The target is a DUF4258 domain-containing protein from the Parcubacteria group.

Target sequence: MKFDSPYGIVTLTNERKAHILTFHPDVKNCFHHFAETLANPNIAISSAHNPSVVICYRFLARRKKYLAIVVRTGAHPFILTAYLAKKPKRSIL

Starting minibinder sequence: MTLEEVKKIAKEKYGITPKKFEEILSRKGAKEKFDKLFEYYRKKGTGGPEENAINLIEEFLILLQ

Modelled complex:
């Protein structure tokens, strides 16, 4: 799957989708939100330990949680993982 | 991918010394999360050992919070 974003065309591979469902099974019904989250993120936070990693957030009102999509930016941007969170994370130190 | 390769990458690319690495793993629930991710990347990681280690470390650090 491919998504437009401020970071270019972002790829979600079948392997990365399977990884997300293994570690974050509550994302299984949120994949239809990925396009809007990546195209127009409500909040985007760079990782403090790797500025090439950005977390794109969108609040899902019905779930009362943020969808967080972790993108490795660069020449071939891809989704590293995704999860649901009560609030956006601060940069990791 | 081996644990030694992960520790080497953590030090070289993320500045996580062996002492800091052990401190991080001692945090509540951290070792269990690390072990599950390590086993996934060891058995099912599709990249080379260095790429798998980088992905493991970045995902682990994001999930620690």
């Amino acid at each position: 799957m491919k998504f437009d974003s401020p970071y270019g065309i972002v790829t979600l591979t079948n392997e990365r989708k399977a990884h997300i469902l293994t570690f974050h099974p509550d994302v299984k019904n949120c994949f239809h939100h990925f396009a809007e989250t990546l195209a127009n993120p409500n909040i985007a936070i760079s990782s403090a330990h790797n500025p090439s990693v950005v977390i794109c957030y969108r609040f899902l009102a019905r779930r009362k949680k943020y969808l967080a999509i972790v993108v490795r930016t660069g020449a071939h941007p891809f989704i590293l993982t995704a999860y649901l969170a009560k609030k956006p994370k601060r940069s990791i130190l | 991918m081996t644990l030694e390769e992960v520790k080497k990458i953590a030090k070289e690319k993320y500045g996580i010394t062996p002492k800091k690495f052990e401190e991080i793993l001692s945090r509540k629930g951290a070792k269990e999360k690390f072990d599950k991710l390590f086993e996934y990347y060891r058995k099912k990681g599709t990249g080379g050992p260095e790429e798998n280690a980088i992905n493991l470390i970045e995902e682990f650090l994001i999930l620690l919070q």

All structures and effects on binding described here are computed, and none has been measured experimentally.

The first mutant, N55D with I62F, may well bind far less tightly than the starting design, which remains the reference. In the reference's helix 4, Asn55 hydrogen-bonds to target Arg72 and touches Leu80, while binder Ile62 sits against target Ile55, Val70, Tyr83 and Ile92. The mutant cannot be placed reliably on the target, so contacts do not reveal which edit is responsible.

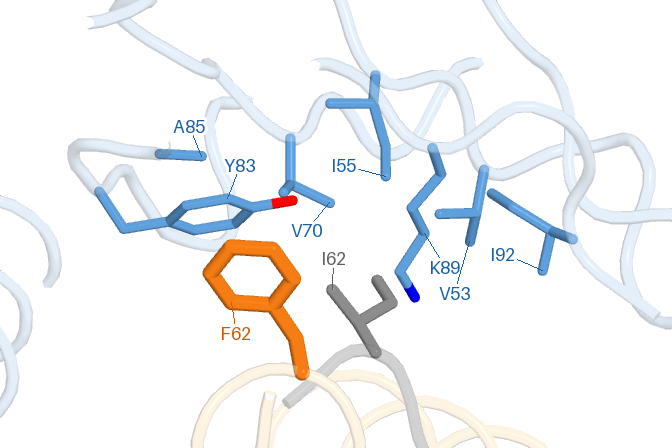
I62F near target Ile55, Val70 and Tyr83, with the old side chain gray, the new one orange and target residues blue. Each close-up shows one of several predicted models, with close polar atoms joined by dashes; the discussion ignores those that don't recur across predictions.

E58D, in helix 4, is a large predicted gain for binding, and this mutant becomes the reference. Asp58 keeps the glutamate's salt bridge to target Arg72 and its hydrogen bond and packing with Asn50, and adds contact with Val53. The shorter side chain may hold the same charge in place with less flexibility to lose.

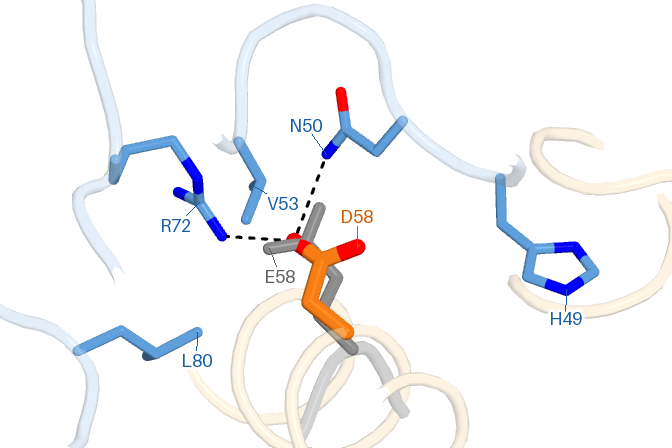
E58D beside target Asn50, Val53 and Arg72.

In the modeled complex, the mutant combining D58E and I62V binds less favorably than the reference. Glu58 retains the polar links and the contact with target Val53 but no longer packs against Asn50. Binder Val62 keeps isoleucine's hydrophobic partners and adds a backbone hydrogen bond to target Lys89, while binder Glu59 gains a salt bridge to target Arg16. Undoing E58D is the likely cost, although the edits are not separated.

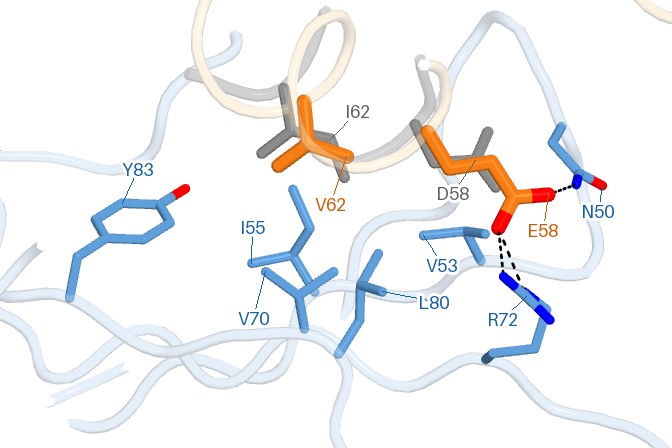
D58E and I62V among target Asn50, Ile55, Val70, Arg72 and Tyr83.

I62F alone produces much looser predicted binding than the reference. Phe62 still meets target Ile55 and Val70 but trades Tyr83 for Ser47 and Val53. Elsewhere, binder Lys36 reaches target Phe23, but binder Tyr41 leaves target His19 and binder Gln65 loses its backbone hydrogen bond to target Lys89. The ring seems too bulky for this patch of target strands and may shift the binder.

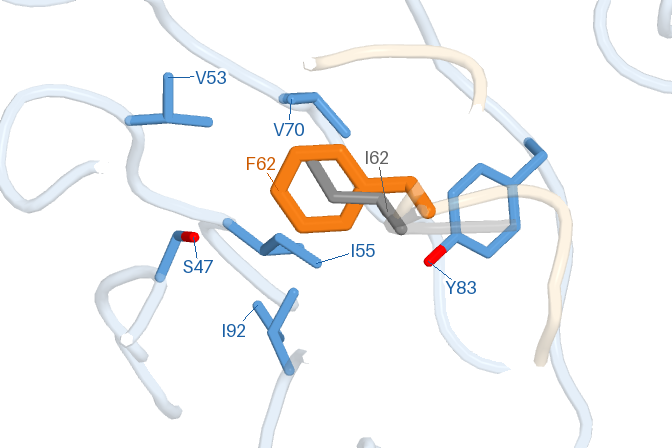
I62F among target Ser47, Val53, Ile55, Val70 and Tyr83.

Following Y41F in helix 3, computed binding is greatly reduced. Tyr41 hydrogen-bonds to target Arg16 and lies against both Arg16 and His19, whereas phenylalanine keeps only the Arg16 packing. New contacts from binder Tyr40 and Glu59 do not compensate. Since only a hydroxyl is removed, its hydrogen bond probably anchors the ring.

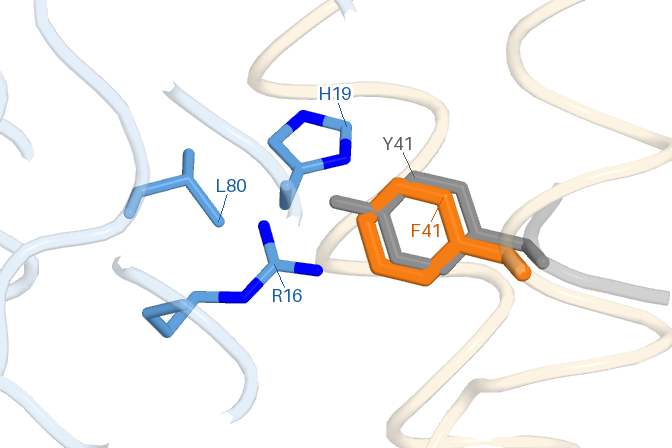
Y41F beside target Arg16, His19 and Leu80.

The Q65D mutant, modeled with the target, seems to bind about as well as the reference and is not kept. At the binder's C-terminus, Gln65 rests against target Lys89 and makes a backbone hydrogen bond to it, while Asp65 only grazes it. Binder Ile62 takes over both interactions, which may offset the loss.

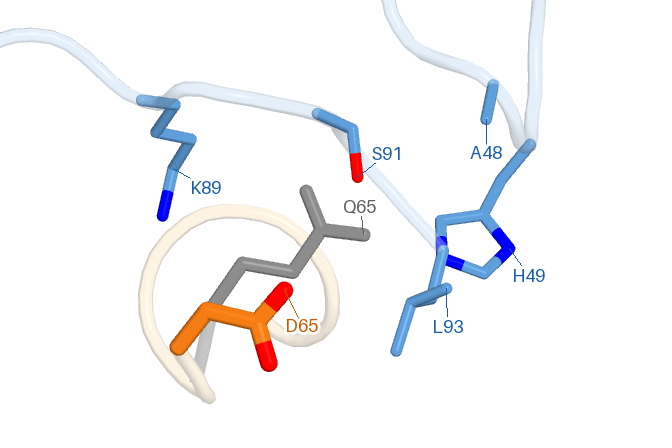
Q65D near target Lys89, Ser91 and Leu93.

Taken together, Y40W and E59T may well make binding far weaker than in the reference. Tyr40, in helix 3, hydrogen-bonds to target Glu15 and lies against His19 and Phe23. Glu59, in helix 4, hydrogen-bonds to target His19 and Thr81. The mutant has no dependable bound arrangement, so the larger ring, the shorter uncharged threonine or both could be at fault.

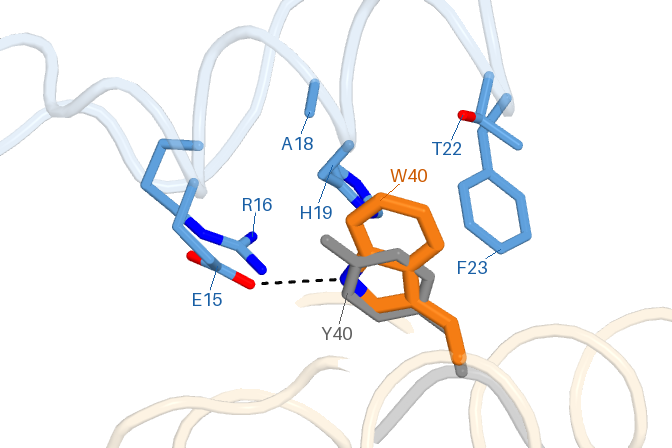
Y40W near target Glu15, His19 and Phe23.

K20Q, in helix 2, is predicted to be roughly binding-neutral and is not carried forward. Neither lysine nor glutamine makes a lasting contact with the target, so the charge here appears to matter little.

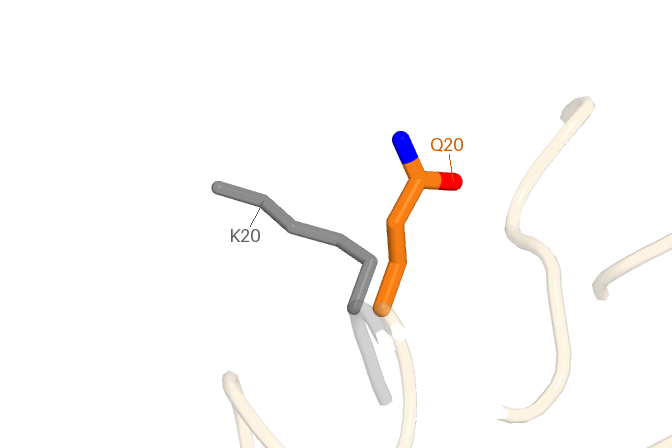
K20Q, with no target residue close enough to be drawn.

In the computed complex, the L61Q mutant binds less favorably than the reference. Both side chains at this helix 4 position touch target His49. However, binder Leu63 loses target His24 and Tyr83, while binder Tyr14 gains target Asn50. Polar glutamine may seat the end of the helix less well than leucine does.

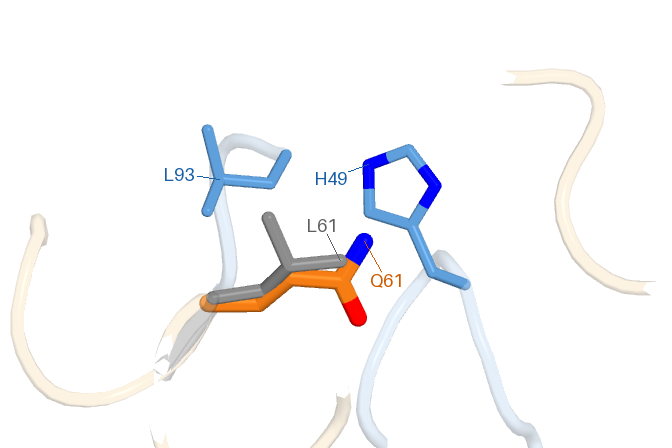
L61Q beside target His49 and Leu93.

A10L with I62V produces tighter predicted binding than the reference, and both edits are carried forward. Position 10, in helix 1, has no persistent target contact before or after. Val62 keeps target Ile55, Val70 and Tyr83, and both it and binder Leu63 gain backbone hydrogen bonds to target Lys89. Binder Glu59 now reaches target Leu80, while binder Gln65 stops packing against Lys89. Valine may let the helix settle closer and leucine may firm up the binder's own fold, but neither edit is tested alone.

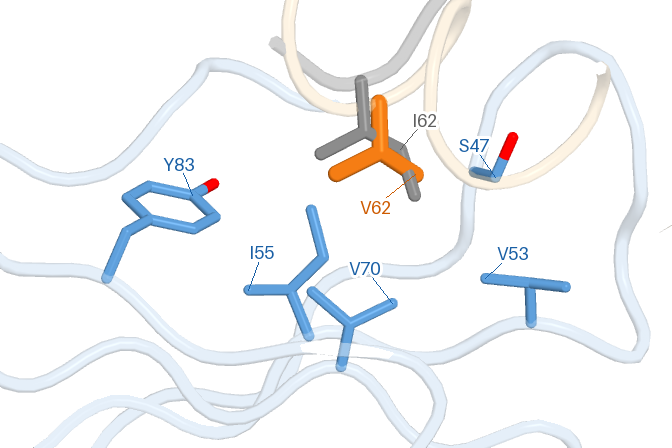
I62V among target Ile55, Val70 and Tyr83.

Following Q65D on this new reference, predicted binding is essentially unaltered, and Gln65 stays. A salt bridge to target Lys89 replaces the backbone hydrogen bond to that residue. A charge pair at a presumably mobile chain end may be worth no more than the bond it replaces.

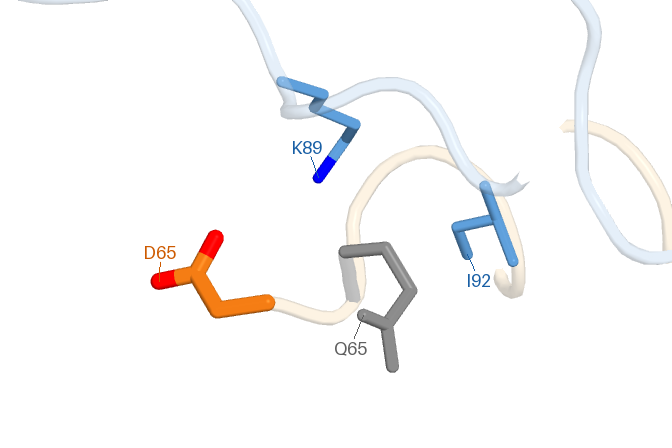
Q65D near target Lys89 and Ile92.

The E59L mutant, modeled with the target, is seemingly a far weaker binder. In the reference, Glu59 forms a salt bridge to target Arg16, hydrogen-bonds to His19 and Thr81, and touches Leu80. A leucine side chain can make none of these polar links, which plausibly explains why no reliable placement emerges for the mutant.

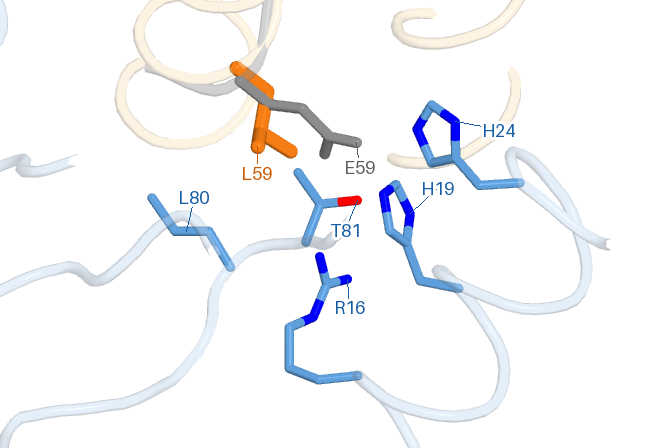
E59L among target Arg16, His19, Leu80 and Thr81.

Taken alone, L61Y may well leave the binder less tightly bound than the reference. Tyrosine, like leucine, rests against target His49, but binder Leu63 loses its backbone hydrogen bond to target Lys89. As with glutamine here, the cost may lie in disturbing the nearby end of helix 4.

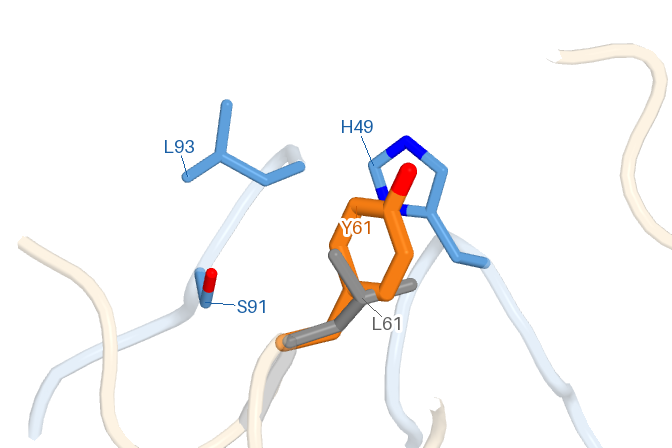
L61Y near target His49, Ser91 and Leu93.

Y14L, in helix 1, is a predicted loss for binding. Tyr14 lies against target His49, which leucine hardly reaches. The longer, flat aromatic side chain probably covers this loop histidine better.

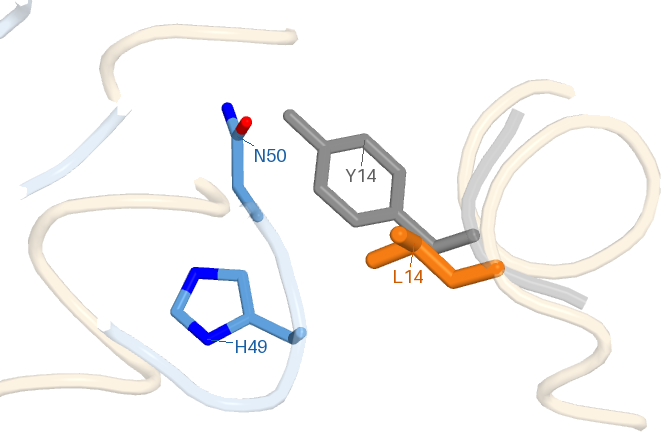
Y14L beside target His49 and Asn50.

In the modeled complex, the mutant carrying Y40H and L61S binds far less favorably than the reference. His40 still lies against target His19 and Phe23 but hydrogen-bonds to His19 instead of Glu15. Binder Ser61 leaves target His49 for hydrogen bonds to Ser91 and contact with Leu93. Despite some new packing elsewhere, binder Thr46 also loses target Glu15, and binder Leu63 loses its bond to target Lys89. Releasing Glu15 or His49 could be costly, but the edits' shares are unknown.

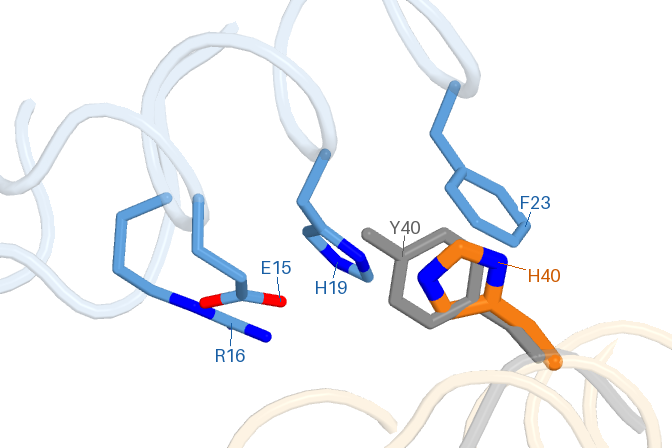
Y40H near target Glu15, His19 and Phe23.

Y41L with L64D produces much looser computed binding than the reference. Leu41 only brushes target Arg16, giving up tyrosine's hydrogen bond and its contact with target His19. Binder position 64, in helix 4, scarcely meets target Lys89 in either form. Binder Thr46 and Val62 also lose target Glu15 and Tyr83, respectively. Given the Y41F result, losing tyrosine is the likelier cause, though L64D may contribute.

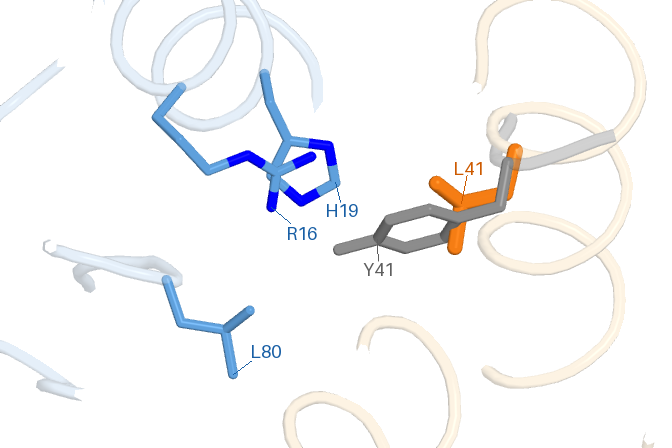
Y41L beside target Arg16, His19 and Leu80.

The best design overall carries A10L, E58D and I62V. Its interface is modeled with confidence, and it is predicted to bind far better than the starting design.

Final sequence: MTLEEVKKILKEKYGITPKKFEEILSRKGAKEKFDKLFEYYRKKGTGGPEENAINLIDEFLVLLQ

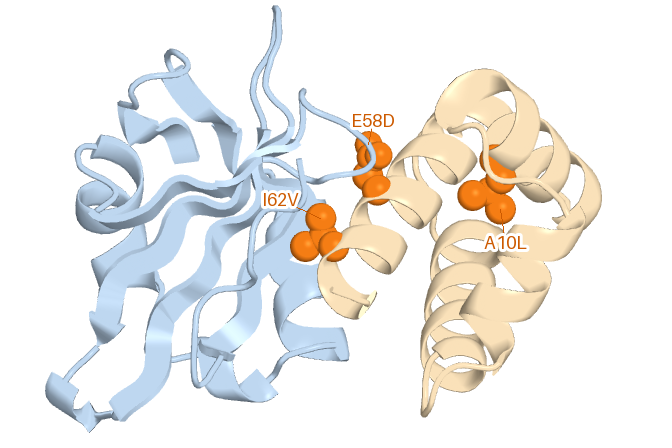
The final complex, with the target pale blue, the binder pale orange and the side chains changed by A10L, E58D and I62V as orange spheres.

For this target, the predictions favor a binder whose helices 3 and 4 combine well-placed polar groups with compact hydrophobic side chains. Helix 3 does best with tyrosines at positions 40 and 41, which hydrogen-bond to target Glu15 and Arg16 while covering His19 and Phe23. Helix 4 does best with a short acid at 58, facing target Asn50 and Arg72, and glutamate at 59, facing target Arg16, His19 and Thr81. Binder Asn55 also engages target Arg72, though its contribution is not isolated. Position 62 suits a branched aliphatic residue against target Ile55, Val70 and Tyr83, with valine favored when paired with binder Leu10. Binder Tyr14 and Leu61 are the preferred partners for target His49.

The predictions disfavor phenylalanine at binder position 62, leucine at 59 or 14, glutamine or tyrosine at 61, and removal of the Tyr41 hydroxyl. The charge changes tried at binder positions 20 and 65 are expected to make little difference.